Reading a Nanobody Interface One Mutation at a Time

Target, thiol-disulfide isomerase/thioredoxin from Actinomycetes: MKLLFFSSAFCDPCIETRAVLKQVEQLVPAATIVELDVAAHNDEAERAGIRSTPTVVVLDSDDTEVFRAAGAPTVNQVLVALAKAV
Starting binder, a nanobody, numbered sequentially along the chain like the target: EVQLVESGGGLVQAGGSLGLSCSASGLTFSLYSMGWYRQAPGKQREFVARISFAGNTKYADTVKGRFTISRDNAKNTVYLQMNSLKPEDTAVYYCSSSLRETNPYWGQGTLVTVSS

Co-folded model of the target and the binder:
């Protein structure tokens, strides 16, 4: 499973989201978690339909999107999403 | 800028084999699903094979058992080994790449011609 975290500079909720994802990384070491700054990854953000930051997208092992959240998610929300991606 | 460059296309006799490759640049290759599609003259582009970032593969029914998709993340390259080729496999073969199944990047295509 893969989690894409779309972030930007000067984004206070992105700071909160980054802290959540650090906890998730410890709890689910098998998950691939990637932060994508939208200024540096404009094409990926546009193709994924990213309208705001933070946005978290969870993909299963077939690259099917199983979860998307705008705004800072909780640890539990991310863990439930990752369980769907197994 | 993302670029996908296919190679290995050509003319081959029916029953023969051909290996295609697609080199990717401008992306973090290990995070992307890679795929092959084809378009024969007068037909719509059709799915051939896909390999996910995790290495899971899927094939169109028309190519199962004859074609094999693989990837080498160290070389930023996806491959399509085509065996037991038939004239109906004649098409332009396109490489695709995406973070999700939808809205992929596309290569320019490489022509495969299978003669009887």
């Amino acid at each position: 499973m893969k989690l894409l975290f779309f972030s930007s500079a000067f984004c206070d909720p992105c700071i909160e989201t980054r802290a959540v994802l650090k906890q998730v990384e410890q709890l689910v070491p098998a998950a691939t978690i990637v932060e994508l700054d939208v200024a540096a990854h404009n094409d990926e953000a546009e193709r994924a339909g990213i309208r705001s930051t933070p946005t978290v997208v969870v993909l299963d092992s077939d690259d099917t999107e199983v979860f998307r959240a705008a705004g800072a998610p909780t640890v539990n929300q991310v863990l439930v999403a990752l369980a769907k991606a197994v | 800028e993302v670029q996908l460059v296919e190679s290995g296309g050509g003319l081959v006799q029916a029953g023969g084999s051909l290996g295609l490759s697609c080199s990717a640049s401008g992306l973090t290759f290990s995070l992307y699903s890679m795929g092959w599609y084809r378009q024969a003259p007068g037909k719509q582009r059709e799915f051939v094979a896909r390999i996910s970032f995790a290495g899971n593969t899927k094939y169109a029914d028309t190519v199962k058992g004859r074609f094999t998709i693989s990837r080498d993340n160290a070389k930023n390259t996806v491959y399509l080994q085509m065996n037991s080729l038939k004239p109906e496999d004649t098409a332009v073969y396109y490489c695709s790449s995406s973070l999700r199944e939808t809205n992929p990047y596309w290569g320019q295509g490489t022509l495969v011609t299978v003669s009887s």
Every structure and every verdict on binding here comes from computed prediction; none has been measured.

1. The first candidate carries serine 33 to leucine, in the binder's CDR1. What happens when this small polar side chain becomes a larger, greasy one?
Result: the mutation is predicted to strengthen binding by a large margin, and it becomes the running best. Ser33 hydrogen-bonds to the target's Asp63, while Leu33 only rests against it. Two other links disappear, from Lys58 to Asp62 and from Glu101 to Asp63. In exchange, CDR2 gains contacts: Ser52 and Phe53 with Asp63, and Ala54 with Ser61. The better-seated CDR2 may account for the gain, though the contacts at position 33 alone do not explain it.

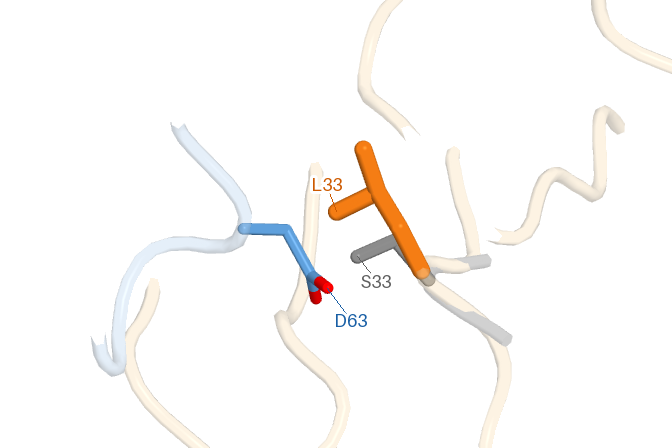
Serine 33 to leucine beside the target's Asp63, with the old side chain in gray, the new one in orange and the target in blue. In every panel, a dashed line is a polar contact in that particular model; the description keeps to bonds found in a majority of the models.

2. Next comes glutamate 101 to proline, in CDR3. Does replacing a charged, flexible side chain with a rigid, uncharged one matter?
Result: binding is predicted to stay about the same, so the running best is kept. Glu101 touches the target's Thr64, whereas Pro101 touches neighboring Asp63. One modest contact replaces another, which probably explains the small effect.

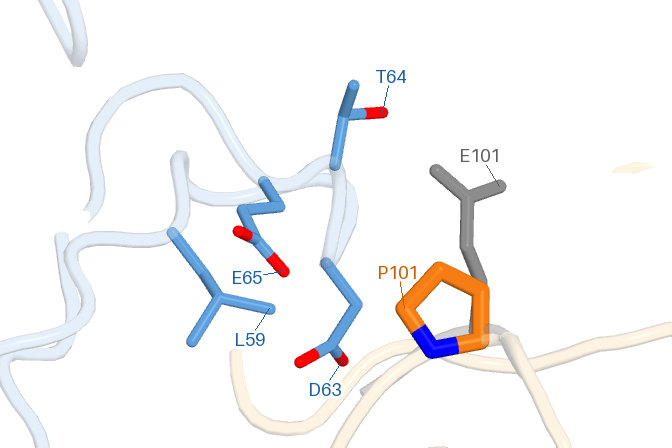
Glutamate 101 to proline near the target's Asp63, Thr64 and Glu65.

3. In CDR2, asparagine 56 to threonine swaps one polar side chain for a shorter one. Can threonine do the same job?
Result: the mutation is computed to be unfavorable, and the running best stands. Asn56 hydrogen-bonds to the target's Ser61, including its backbone, and to Asp62. Thr56 makes only slight contact with either, and Ser52 also loses its contact with Asp63. The likely reason is that threonine lacks asparagine's amide group and reach.

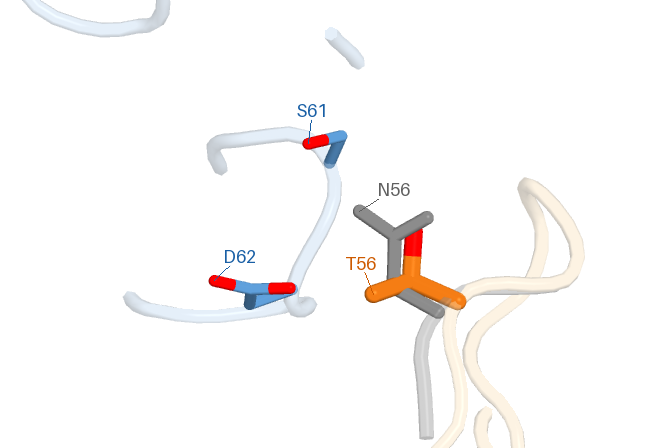
Asparagine 56 to threonine near the target's Ser61 and Asp62.

4. Arginine 100 to lysine, in CDR3, keeps the positive charge but changes the group that carries it. Is the charge what counts?
Result: no clear change is expected, and the candidate is not carried forward. Both side chains form a salt bridge with the target's Glu65, and both sit close to the like-charged Arg68. Lysine gives up arginine's hydrogen bond to the backbone of Arg47 and its contact with Leu59. The electrostatic balance, one attraction against one repulsion, is probably much the same for both.

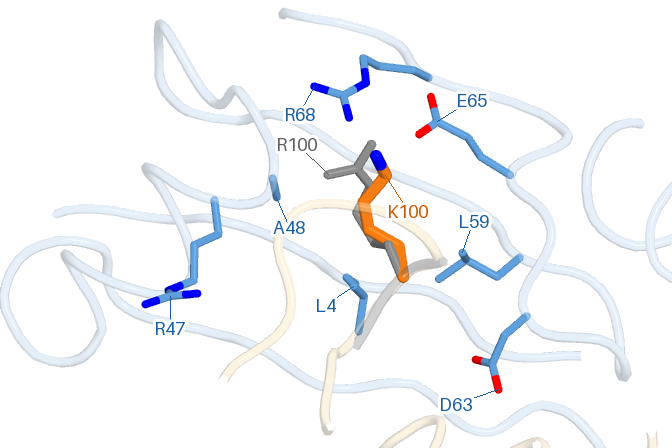
Arginine 100 to lysine among the target's Arg47, Ala48, Leu59, Glu65 and Arg68.

5. Phenylalanine 53 to tyrosine adds a hydroxyl to an aromatic ring in CDR2. What does the extra polar group bring?
Result: the mutation is predicted to leave binding about where it was, so Phe53 remains. The ring keeps its contacts with the target's Met1, Lys2, Ser61 and Asp63, and the side chain adds hydrogen bonds to the backbone of Met1 and Lys2. A plausible reading is that the new bonds only repay the cost of taking the hydroxyl out of water.

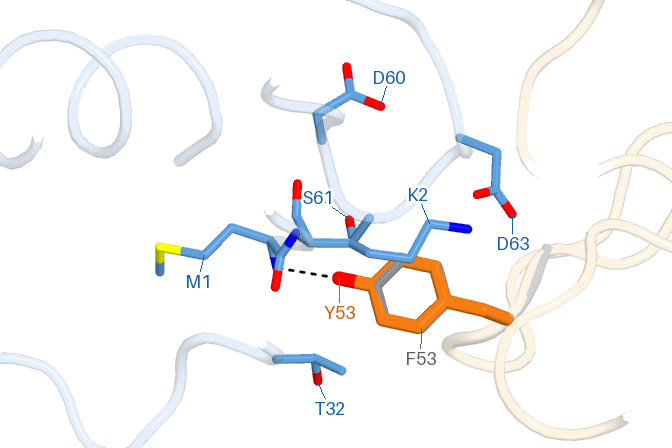
Phenylalanine 53 to tyrosine near the target's Met1, Lys2, Ser61 and Asp63.

6. Serine 52 to aspartate puts a negative charge into CDR2. How does the target respond?
Result: this mutation is predicted to weaken binding severely, and it is dropped. Ser52 hydrogen-bonds to the backbone of the target's Ser61 and touches Asp62 and Asp63. With Asp52, the model no longer settles on a reliable placement for the binder. Repulsion between the new negative charge and those two aspartates is the likely cause.

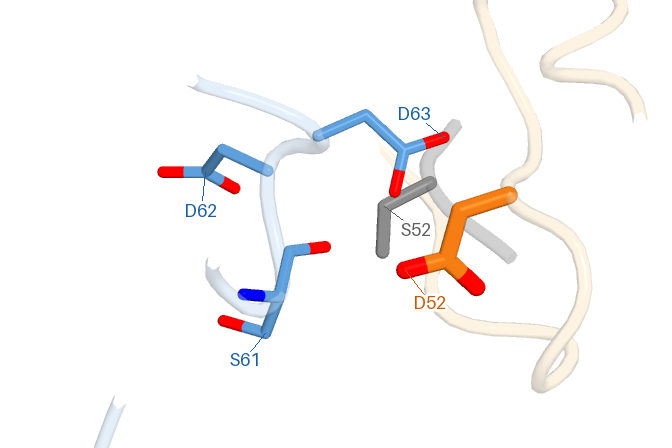
Serine 52 to aspartate facing the target's Ser61, Asp62 and Asp63.

7. Position 100 returns with arginine 100 to asparagine, a shorter side chain that is polar but uncharged. What follows when the charge goes?
Result: the mutation is expected to help, and this candidate becomes the running best. Asn100 touches only the target's Ala48, giving up the salt bridge with Glu65 along with the closeness to Arg68. Thr102 gains a hydrogen bond to the backbone of Arg47, while Leu99 loses contact with Glu44. Perhaps the charge costs more here, so near Arg68, than its salt bridge returns; lysine, which keeps the charge, brings no gain.

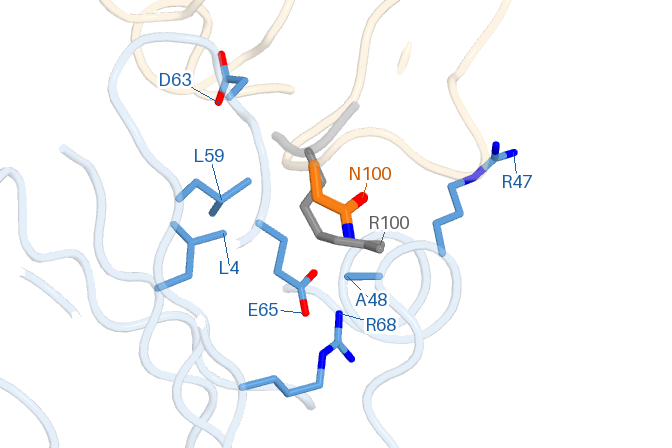
Arginine 100 to asparagine among the target's Arg47, Ala48, Leu59, Glu65 and Arg68.

8. Phenylalanine 53 to leucine keeps the CDR2 side chain greasy but removes its ring. Is greasiness enough?
Result: the mutation is computed to be strongly unfavorable, and Phe53 stays. Leu53 still touches the target's Lys2 but loses Met1, Ser61 and Asp63. Arg50 loses its hydrogen bond to the backbone of Asp62, and Leu99 loses its own to Lys2; a new contact between Tyr32 and Glu44 does not make up for this. Leucine is probably too small to cover the surface that the flat ring covers.

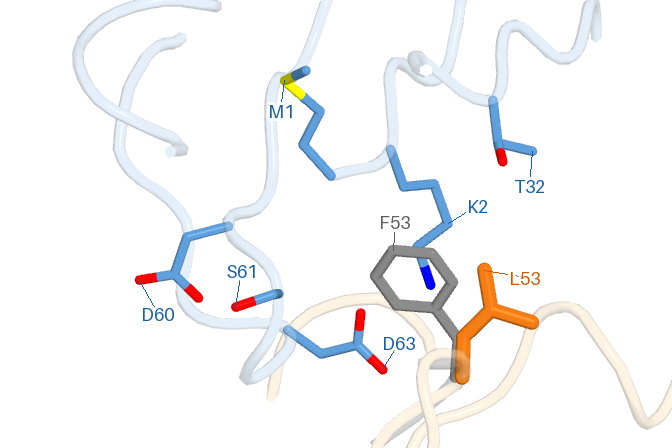
Phenylalanine 53 to leucine near the target's Met1, Lys2, Ser61 and Asp63.

9. In CDR3, asparagine 103 to aspartate changes a neutral side chain into a negative one of similar size. Does the charge pay?
Result: predicted binding is essentially unchanged, and Asn103 is retained. Asp103 gains a salt bridge with the target's Arg47 but loses the side chain's hydrogen bond to that residue's backbone. Glu101 also loses a hydrogen bond to Thr64. The gain and the losses appear to cancel.

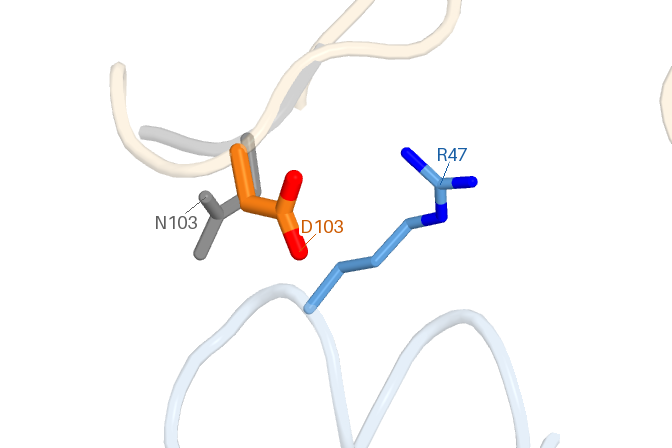
Asparagine 103 to aspartate beside the target's Arg47.

10. Alanine 54 to glycine removes a single methyl group from CDR2. Can so small a cut be felt?
Result: it is predicted to weaken binding, so the running best is unchanged. Ala54 touches the target's Ser61, and Gly54 has no lasting contact. Nearby, Ser52 loses Asp63 and Phe53 loses Ser61, though Leu99 regains Glu44. Glycine's extra flexibility may loosen this stretch of the loop.

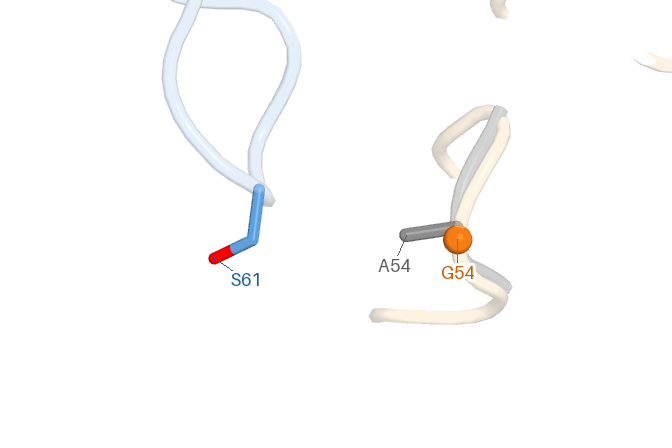
Alanine 54 to glycine beside the target's Ser61.

11. Leucine 99 to histidine brings a polar ring to a greasy position in CDR3. Will it fit?
Result: the mutation is expected to hurt, and it is not kept. His99 still touches the target's Leu4, but the backbone hydrogen bond to Lys2 is gone. Asn100, Glu101 and Thr102 each lose a contact as well, with Ala48, Thr64 and Arg47. Histidine is probably too polar to sit comfortably against Leu4.

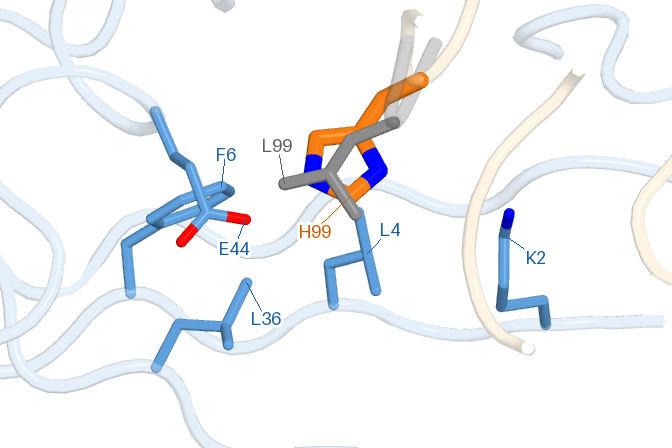
Leucine 99 to histidine near the target's Lys2, Leu4 and Glu44.

12. Asparagine 100 to valine makes the same CDR3 position greasy. Does it prefer polar or nonpolar?
Result: the mutation is computed to be favorable, and this candidate is the new running best. Val100 keeps contact with the target's Ala48 and adds Leu59, at the price of a hydrogen bond between Glu101 and Thr64. A nonpolar side chain plausibly suits these two nonpolar neighbors better than asparagine does.

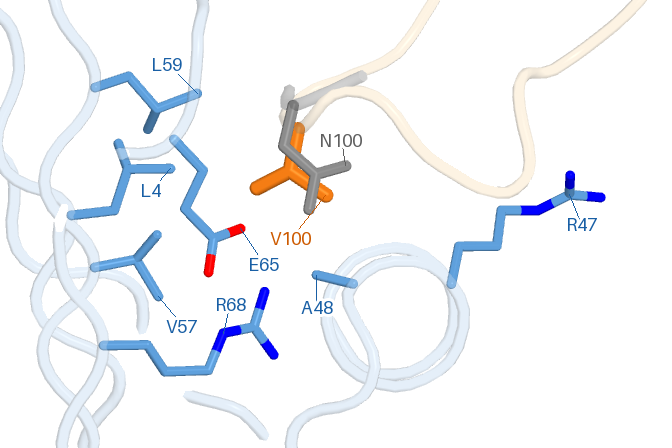
Asparagine 100 to valine near the target's Ala48 and Leu59.

13. Threonine 102 to arginine places a long, positive side chain in CDR3. Is there a use for it?
Result: the prediction shows no real difference, and Thr102 stays. Arg102 forms a salt bridge with the target's Glu65 but sits close to Arg68, and threonine's hydrogen bond to the backbone of Arg47 is lost. Attraction and repulsion probably offset each other.

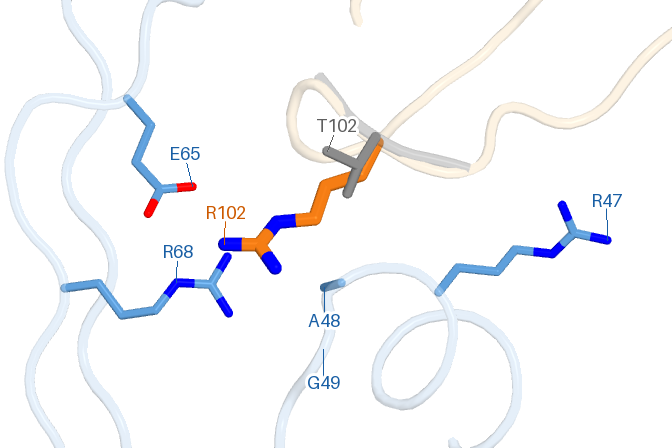
Threonine 102 to arginine near the target's Arg47, Glu65 and Arg68.

14. Glutamate 101 to aspartate keeps the charge in CDR3 on a shorter side chain. Does length matter?
Result: binding is predicted to hold roughly level, and the running best remains. Glu101 touches the target's Asp63 and hydrogen-bonds to the backbone of Glu65; Asp101 has only a faint contact with Asp63. Those contacts seem to contribute little overall.

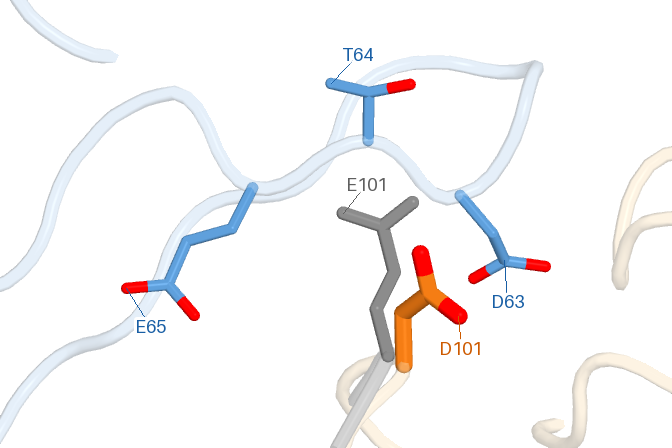
Glutamate 101 to aspartate near the target's Asp63, Thr64 and Glu65.

15. Phenylalanine 53 to tyrosine is tried again, now with Val100 in place. Does the new background alter the answer?
Result: once more, little change is expected, and Phe53 is kept. Tyr53 again gains hydrogen bonds to the backbone of the target's Met1 and Lys2, but it loses its side-chain contact with Asp63. The hydroxyl seems tolerated rather than useful.

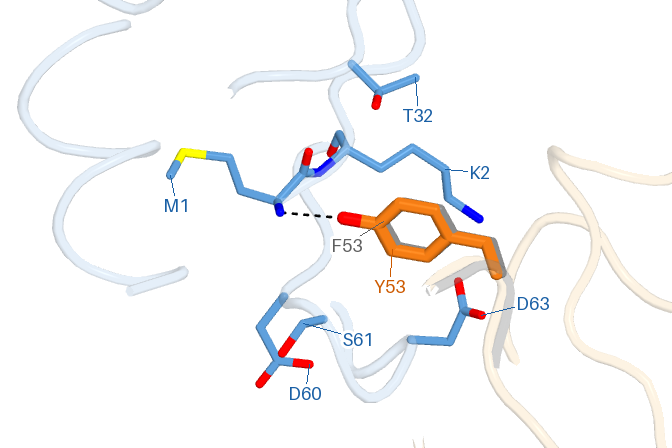
Phenylalanine 53 to tyrosine, on the later background, near the target's Met1, Lys2, Ser61 and Asp63.

16. Arginine 50 to histidine shortens a basic side chain in CDR2. Can histidine stand in?
Result: it is predicted to weaken binding, and Arg50 stays. Arg50 hydrogen-bonds to the backbone of the target's Asp62, while His50 makes no stable contact. Histidine is probably too short to reach.

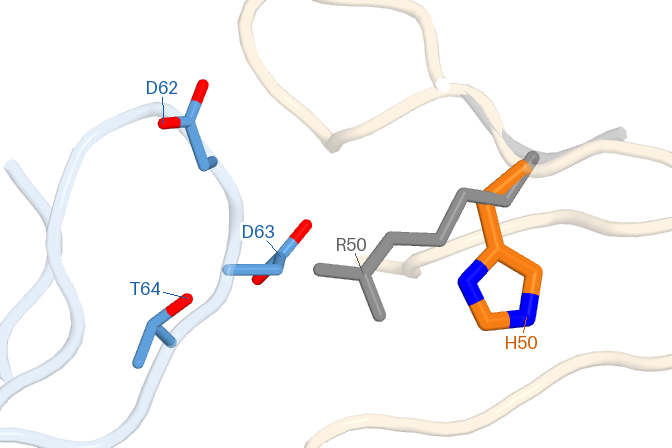
Arginine 50 to histidine near the target's Asp62 and Asp63.

17. Tyrosine 32 to alanine strips a CDR1 side chain down to a methyl group. Can the neighbors cover for it?
Result: the mutation is computed to be unfavorable, and the running best is unchanged. Tyr32's hydrogen bond to the target's Glu44 is lost, and Ala32 only grazes Asp63. Thr28 and Tyr105 pick up hydrogen bonds to Glu44, yet these do not compensate, perhaps because alanine offers neither ring nor hydroxyl.

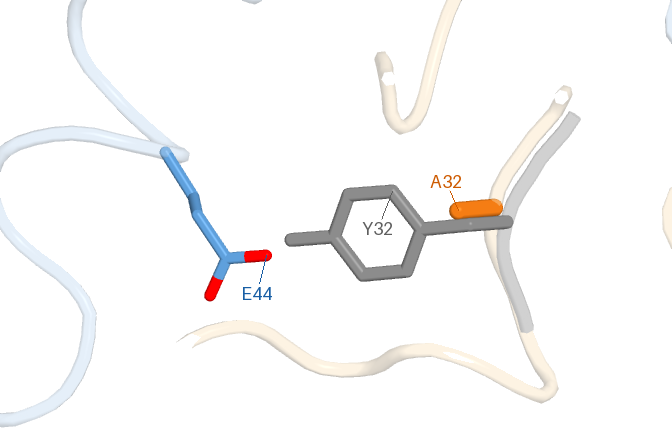
Tyrosine 32 to alanine beside the target's Glu44.

The overall best is therefore the starting nanobody with leucine at 33 and valine at 100, predicted to bind far better than the start.
Best binder: EVQLVESGGGLVQAGGSLGLSCSASGLTFSLYLMGWYRQAPGKQREFVARISFAGNTKYADTVKGRFTISRDNAKNTVYLQMNSLKPEDTAVYYCSSSLVETNPYWGQGTLVTVSS

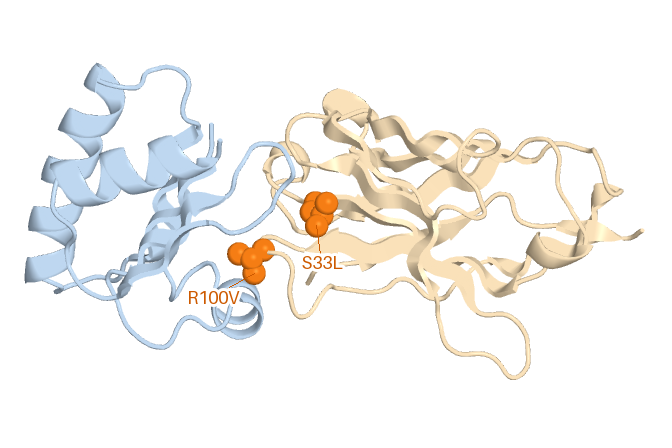
The whole complex, with the target in pale blue, the binder in pale orange and the side chains that differ from the start as orange spheres.

What does this target want from a binder? The predictions favor a greasy side chain at 33, although its own contacts do not fully say why. At 100 they favor small and nonpolar, against Ala48 and Leu59: valine improves on asparagine, which improves on arginine, and lysine is no better than arginine.

CDR2 carries much of the interface. Position 53 wants an aromatic ring, either phenylalanine or tyrosine, not leucine. Around the target's Ser61, Asp62 and Asp63, the predictions favor small, uncharged serine at 52, alanine at 54, asparagine at 56 and the long, basic arginine at 50. Avoid adding negative charge at 52. Elsewhere, they favor tyrosine at 32, near Glu44, and leucine at 99, against Leu4.

Positions 101, 102 and 103 tolerate the changes tried, so a new salt bridge there is no promise of a gain, least of all when a positive group must also sit near Arg68.